Substitutions in a nanobody designed against a DUF5655 domain-containing protein

The target is a DUF5655 domain-containing protein from Nitrososphaerota.

Target sequence: MNRSYDDFMKEANPKVQPLMDSLRKFCFSLGSNVIEDVRMHRVVFCKSFAFRWFVDVEPQNDSVLLKIQKNRKETQTVQLGLDQDLDKTQALIREAYSSIH

Starting nanobody, numbered sequentially along the chain: EVQLQASGGGFVQPGGSLRLSCAASGAISSNYIMGWFRQAPGKEREFVSAIISGRGDKHYYADSVKGRFTISRDNSKNTVYLQMNSLRAEDTATYYCAWLDRDSDDPGFQYWGQGTQVTVSS

This is the structural model for those sequences.
Amino acid sequence: MNRSYDDFMKEANPKVQPLMDSLRKFCFSLGSNVIEDVRMHRVVFCKSFAFRWFVDVEPQNDSVLLKIQKNRKETQTVQLGLDQDLDKTQALIREAYSSIH
Amino acid sequence: EVQLQASGGGFVQPGGSLRLSCAASGAISSNYIMGWFRQAPGKEREFVSAIISGRGDKHYYADSVKGRFTISRDNSKNTVYLQMNSLRAEDTATYYCAWLDRDSDDPGFQYWGQGTQVTVSS
């Protein structure tokens, strides 16, 4: 299914939309080579056309579940609450973006 | 497991055309990205084109091939095509197709074909 981000978010809980939008804006700020791929239940952000994602973002009812690349074989999982400070999560995402070749 | 068979390479003069095919078989998902990459001797493998399957396919092209190459697919055959027009000497390379299951937790292309040689020479 090739939905737009806006259409994808219509099926998610409105409570998580500000957090999703903030993460999305942050991911695009990492570089002009960032590509968004809206999948069935999550949105992934990839570095360039190699389509290797550095972060996988899944909206949940009251939170957002993130899978962030640590290396080629490992990811780390972060569950973000609606009020949670994003500084540490953004640092992890930036590190993942920077480590993808 | 997905198996990819790339074909359609050959010898062509500058300005000529070739059509590459990538046929996928095995445990095929309907939710995929199929990509074309190429590698010339002594160079790194580089992205050429990709198609994301779905309602209204999305198409991507490297800047170096935009306007000359067209990617398409045949839903009934699990086959992706790369029509290469206005070929140039710098297009000479081994062309590889690759498959990415969009439902997988794996972040990148999981399956790769053996490649097909394209040689553009006068």

None of these binders has been made or assayed, and all structures and effects on binding are predictions.

The first variant carries Gly108→Thr in CDR3, which is predicted to be tolerated, with no clear gain. Glycine only grazes target Phe51 and Arg52, whereas threonine rests against target Trp53. Nearby, binder Phe47 gains contact with target Ala50 and Phe51, but binder Asp105 loses its salt bridge to target Lys67. The gains and losses may cancel, and the starting design is kept.

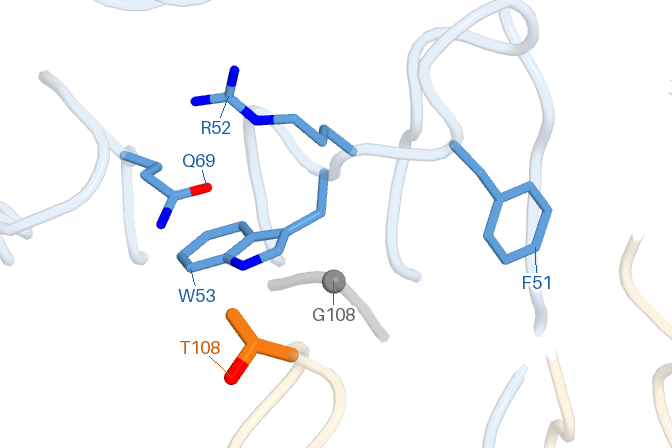
Gly108→Thr near target Phe51, Arg52, Trp53 and Gln69, with the old side chain in gray, the new one in orange and target residues in blue. In every panel, a dashed line is a polar contact in that particular model; the text counts only contacts that most of the models share.

With Ser53→Gly in CDR2, computed binding is about the same. Serine lies at the fringe of the interface near target Asn2, and glycine makes only glancing contact with target Met1 and Asn2. Binder Arg55 and Arg102 gain hydrogen bonds to these N-terminal target residues without evident benefit, and the substitution is not retained.

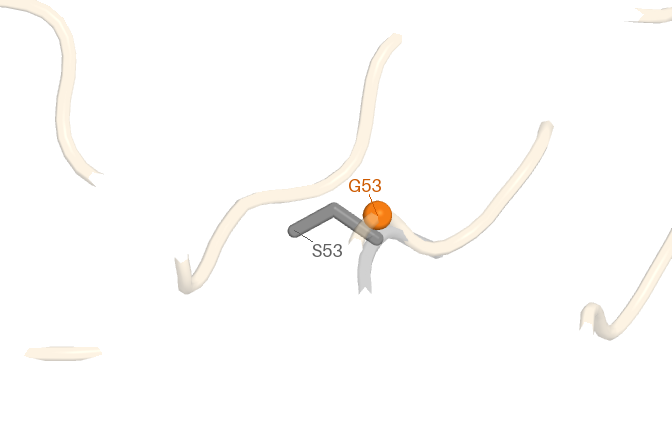
Ser53→Gly, with no target residue close enough to be drawn.

Lys58→Thr, also in CDR2, leaves predicted affinity essentially unchanged. Lysine lies against target Asn2, and the shorter threonine hydrogen-bonds to it instead. The two interactions appear to be of similar value, and the starting design remains the best design so far.

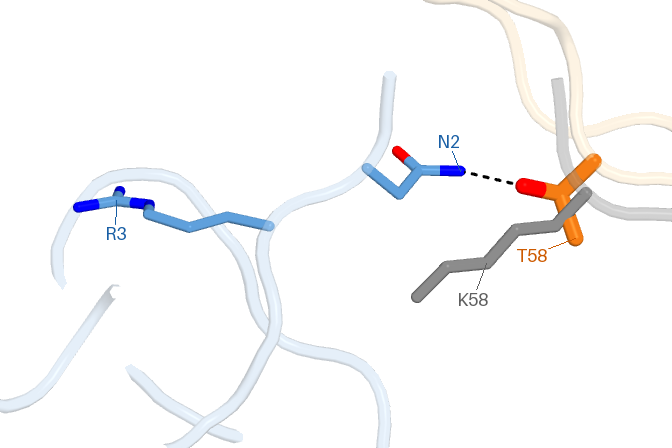
Lys58→Thr beside target Asn2 and Arg3.

Ile33→Glu in CDR1 is computed to be unfavorable. Isoleucine sits against the ring of target Phe51, while glutamate only brushes target Ala50. The binder shifts, and although it makes some new contacts, its Ala50 and Tyr60 also lose hold of Phe51. A carboxylate is probably a poor fit for the nonpolar cluster around this ring.

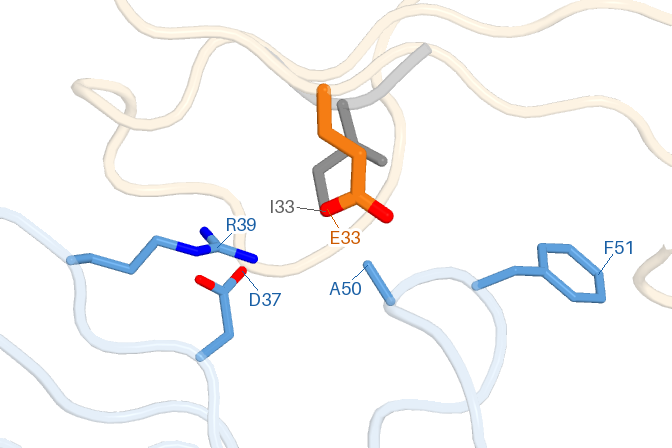
Ile33→Glu with target Asp37, Arg39, Ala50 and Phe51.

Predicted affinity decreases with Arg102→Asn in CDR3. Arginine forms a salt bridge with target Asp37 and a hydrogen bond to the backbone of target Val38, despite lying near the like charge of target Arg39. Asparagine hydrogen-bonds to Arg39 but keeps neither of those interactions. Removing the nearby repulsion apparently does not make up for losing a long, charged side chain that reaches Asp37.

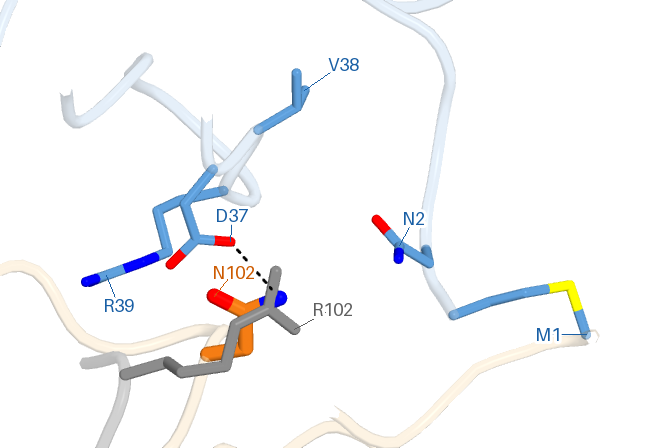
Arg102→Asn with target Met1, Asn2, Asp37, Val38 and Arg39.

Gly108→Asn makes computed binding go up. Where glycine offers almost no contact, asparagine both lies against target Trp53 and hydrogen-bonds to it. The surroundings adjust much as they do with threonine: binder Phe47 meets target Ala50 and Phe51, binder Tyr60 moves from target Phe49 to Ile35, and the salt bridge to target Lys67 is lost. The hydrogen bond, which threonine lacks, is therefore a plausible source of the gain. This variant becomes the best design so far.

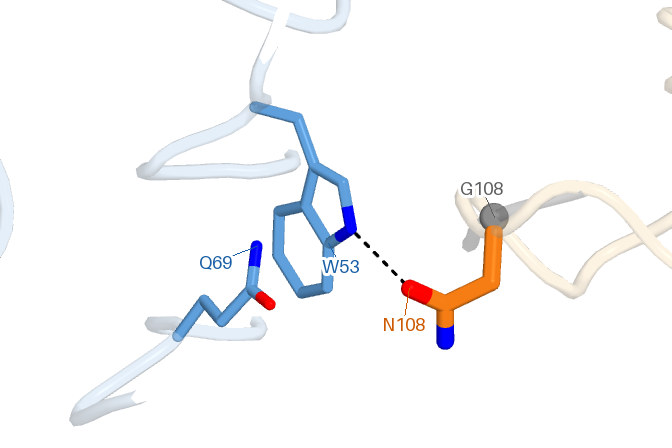
Gly108→Asn beside target Trp53 and Gln69, with the old binder laid onto the new pose.

Combining Ser53→Val, Arg55→Val and Lys58→Thr in CDR2 with Pro107→Asp in CDR3 is predicted to be advantageous. The CDR2 positions have little or no contact beforehand and only skim the target's N terminus afterward, although binder Gly56 gains a backbone hydrogen bond to target Asn2. Proline at 107 leans on target Trp53 and Asp56. Aspartate keeps those contacts, adds target Val44 and forms salt bridges with target Arg39 and Arg42, which may outweigh its proximity to the negative Asp56. This is the most conspicuous chemical change, but no variant isolates it. All four substitutions are carried forward.

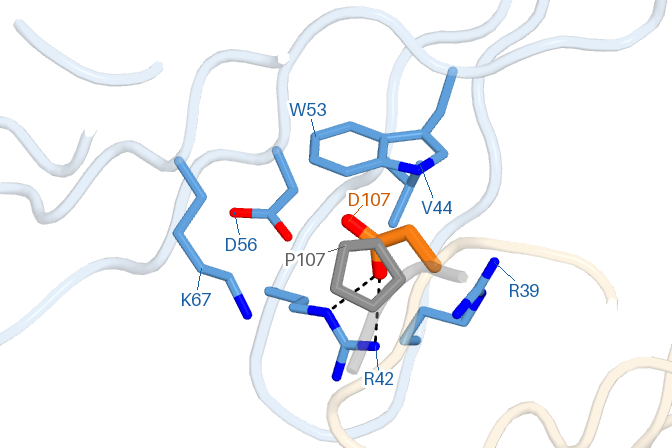
Pro107→Asp among target Arg39, Arg42, Val44, Trp53, Asp56 and Lys67.

With Asn108→Leu, predicted affinity is much lower. Leucine is similar in size to asparagine and still contacts target Trp53, but its side chain cannot hydrogen-bond. No other contact changes, which supports the inference that this position needs a well-placed polar group as well as contact with the ring. Asn108 stays.

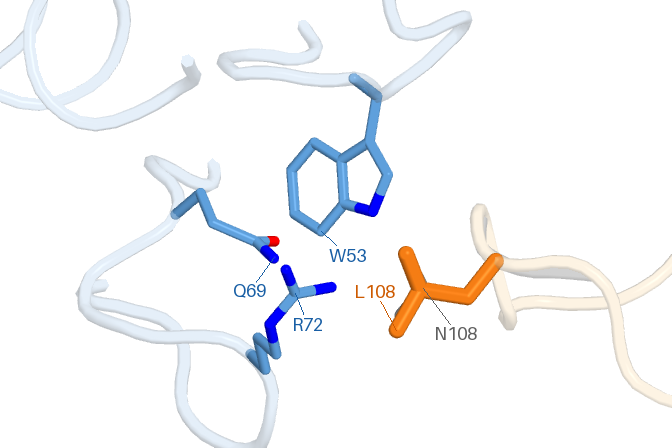
Asn108→Leu with target Trp53, Gln69 and Arg72.

A variant carrying Ile33→Trp, Leu100→Trp, Asn108→Trp and Phe109→Trp is predicted to be severely damaging. In the best design so far, Ile33 and Phe109 contact target Phe51, Asn108 bonds to target Trp53, and Leu100 lies at the edge of target Arg39. The variant cannot be placed reliably on the target, so its contacts are unknown. Crowding by the bulky rings is plausible, but no single substitution can be blamed.

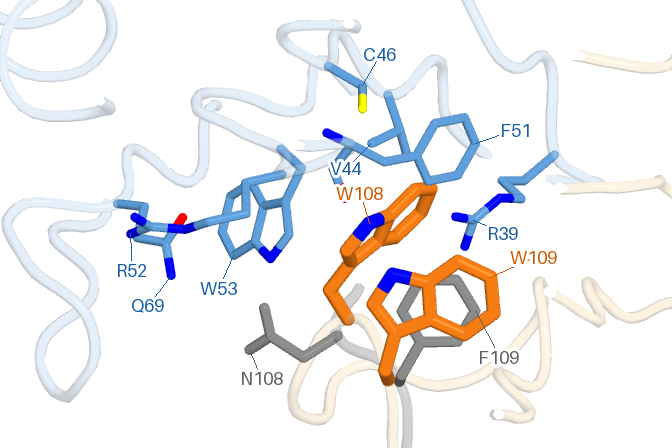
Asn108→Trp and Phe109→Trp, laid onto the earlier design's pose, with target Arg39, Val44, Cys46, Phe51, Arg52, Trp53 and Gln69.

Computed binding goes down sharply with Arg102→Leu. Leucine can reproduce neither the arginine's salt bridge to target Asp37 nor its hydrogen bond to the target Val38 backbone, and no dependable binding mode emerges. A purely nonpolar side chain seems unsuited to this polar site.

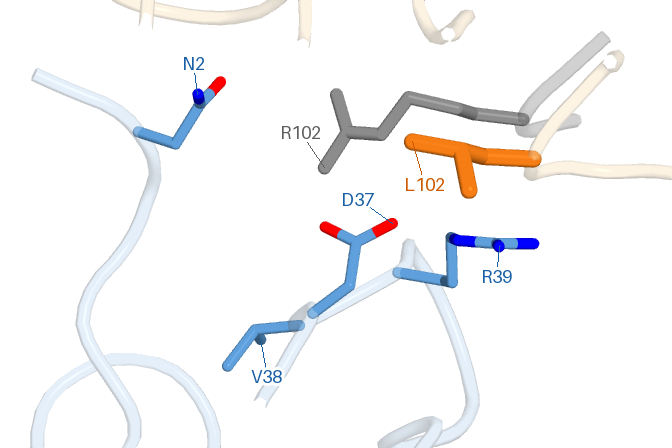
Arg102→Leu, laid onto the earlier design's pose, with target Asn2, Asp37, Val38 and Arg39.

Arg102→Gln is computed to be strongly unfavorable. Glutamine still lies along target Arg39 and reaches target Asp37, but a neutral hydrogen bond replaces the salt bridge and the bond to the Val38 backbone disappears. Binder Asn108 also loses its close fit against target Trp53. Polarity alone appears insufficient here, pointing to a need for arginine's charge and reach.

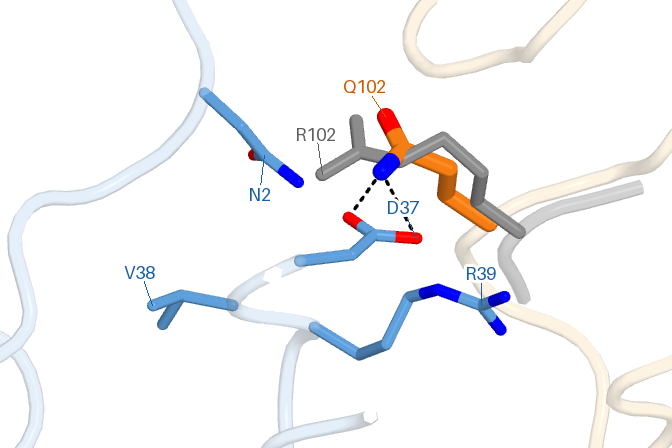
Arg102→Gln with target Asn2, Asp37, Val38 and Arg39.

Predicted affinity increases with Gln110→Arg in CDR3. Neither residue makes a lasting contact with the target, so direct interactions do not explain the gain. Elsewhere, binder Ile33 and Ile52 close on target Trp53, and binder Asp103 meets target Met40. Binder Asp107 gives up its salt bridge to Arg39 and its contact with Trp53, while the hydrogen bond from Asn108 now goes to the Trp53 backbone. An indirect effect on how the loop sits is possible. This variant becomes the best design so far.

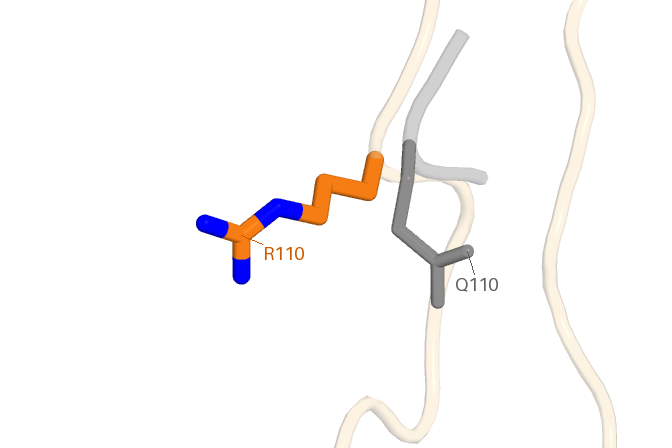
Gln110→Arg, with no target residue near enough to be shown.

Arg102→Trp gives a far lower predicted affinity. The arginine at this stage bonds to target Asn2 as well as to Asp37 and the Val38 backbone, whereas the tryptophan variant has no trustworthy placement on the target. A large, uncharged ring presumably cannot sustain this polar network, in line with the other replacements at 102.

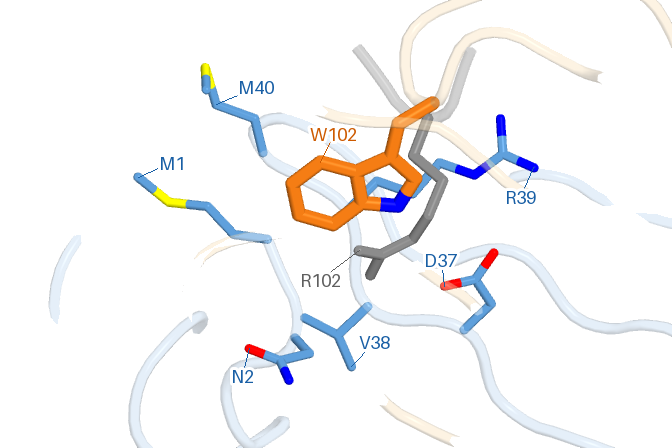
Arg102→Trp with target Met1, Asn2, Asp37, Val38, Arg39 and Met40.

For Ser104→Asp in CDR3, computed binding goes down steeply. Both residues hydrogen-bond to target Arg42 through their own backbone, so the local contact does not account for the loss. Binder Asp107 regains its salt bridge to Arg39 and its contact with Trp53, but binder Ile52 leaves Trp53, Asp103 leaves Met40, and Asp106 loses a backbone bond to Arg39. Another negative charge in an already aspartate-rich loop may disturb its shape. Ser104 is kept.

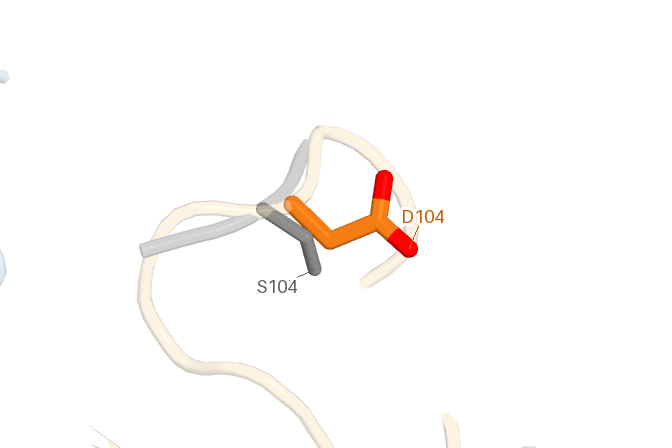
Ser104→Asp, with no target residue within drawing distance.

Together, Ala50→Pro, Leu100→Asn, Asp107→Glu and Phe109→Tyr are computed to be highly unfavorable. Beforehand, binder Ala50 and Phe109 contact target Phe51, Leu100 grazes target Arg39, and Asp107 pairs with target Arg42 and hydrogen-bonds to target Arg39 and Gln69. The modelled complex is too uncertain to supply new contacts. Proline could distort the strand at the start of CDR2, and the longer glutamate could misplace its charge, but the effects cannot be separated.

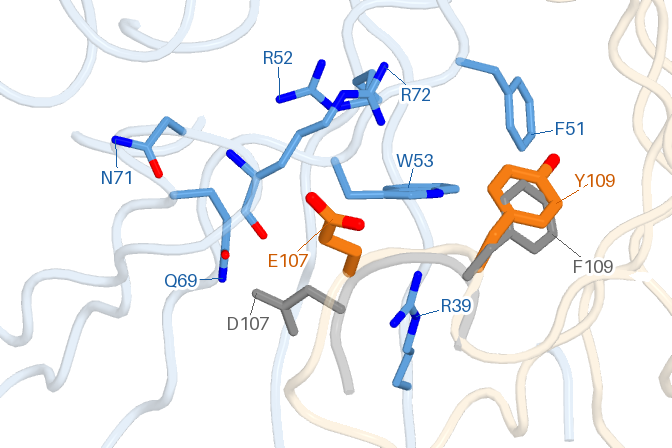
Asp107→Glu and Phe109→Tyr, laid onto the earlier design's pose, with target Arg39, Phe51, Arg52, Trp53, Gln69, Asn71 and Arg72.

Predicted affinity decreases greatly when Ile33→Val, Asp106→Trp, Asp107→Ser and Asn108→Ile are combined. The smaller valine keeps target Phe51 but no longer reaches Trp53. Tryptophan at 106 loses the backbone hydrogen bonds to target Arg39 and Arg42. Serine at 107 bonds to target Trp53 and Asp56 but forfeits the Arg42 salt bridge, and isoleucine at 108 retains only faint contact with Trp53 and Gln69, without a hydrogen bond. Any of these losses could contribute.

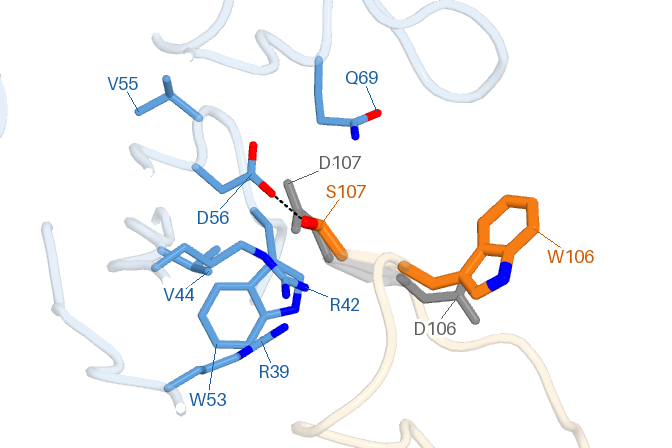
Asp107→Ser and Asp106→Trp with target Arg39, Arg42, Val44, Trp53, Val55, Asp56 and Gln69.

The combination of Ile33→Arg, Leu100→Val, Arg102→Ser and Ser104→Ala is predicted to be very damaging. The binder adopts a different pose, in which Arg33 takes over the salt bridge to target Asp37 and touches Cys46 and Phe51, but loses Trp53 and approaches the positive Arg39. Val100 meets target Phe51, Ser102 hydrogen-bonds to target Asp37 and Arg39, and Ala104 lacks the backbone bond to target Arg42. Supplying the positive charge from another position does not rescue this combination, though the individual contributions are unresolved.

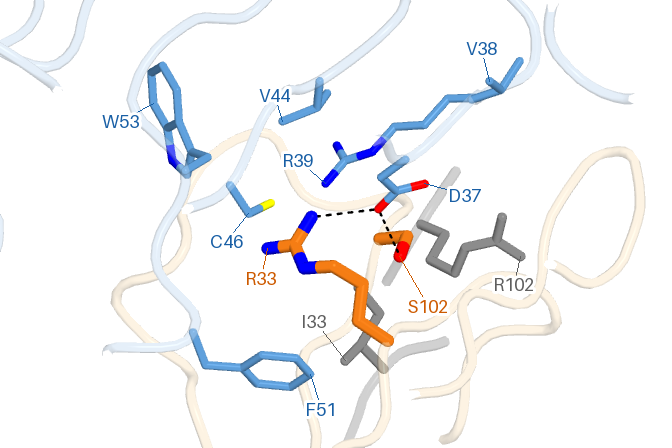
Ile33→Arg and Arg102→Ser with target Asp37, Val38, Arg39, Val44, Cys46, Phe51 and Trp53.

The best design overall carries Ser53→Val, Arg55→Val, Lys58→Thr, Pro107→Asp, Gly108→Asn and Gln110→Arg. Its predicted affinity is much higher than that of the starting design, and its interface is modelled with confidence.

Final sequence: EVQLQASGGGFVQPGGSLRLSCAASGAISSNYIMGWFRQAPGKEREFVSAIIVGVGDTHYYADSVKGRFTISRDNSKNTVYLQMNSLRAEDTATYYCAWLDRDSDDDNFRYWGQGTQVTVSS

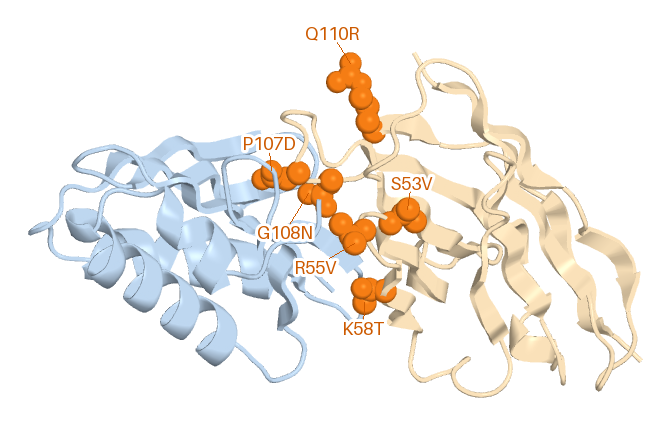
The final complex, with the target in pale blue, the binder in pale orange and side chains that differ from the start as orange spheres.

The predictions favor a binder that surrounds target Phe51 and Trp53 with nonpolar side chains and meets the neighboring charged residues with complementary polar groups. Binder Ile33, Phe47, Ala50, Ile52, Tyr60 and Phe109 form the nonpolar surface, with the isoleucines reaching both rings. In CDR3, the clearest preferences are arginine at 102, pairing with target Asp37 and the Val38 backbone, and asparagine at 108, which both contacts and hydrogen-bonds to Trp53. Aspartate at 107 suits target Arg42, although its support comes only from combined substitutions, and the backbone of Ser104 and Asp106 holds the target's Arg39–Arg42 loop. Arginine at 110 is favored without touching the target, while CDR2 positions 53 and 58 appear permissive. The predictions argue against uncharged replacements for Arg102, a nonpolar side chain at 108, a negative charge at 33 or 104, and several bulky aromatic residues introduced at once.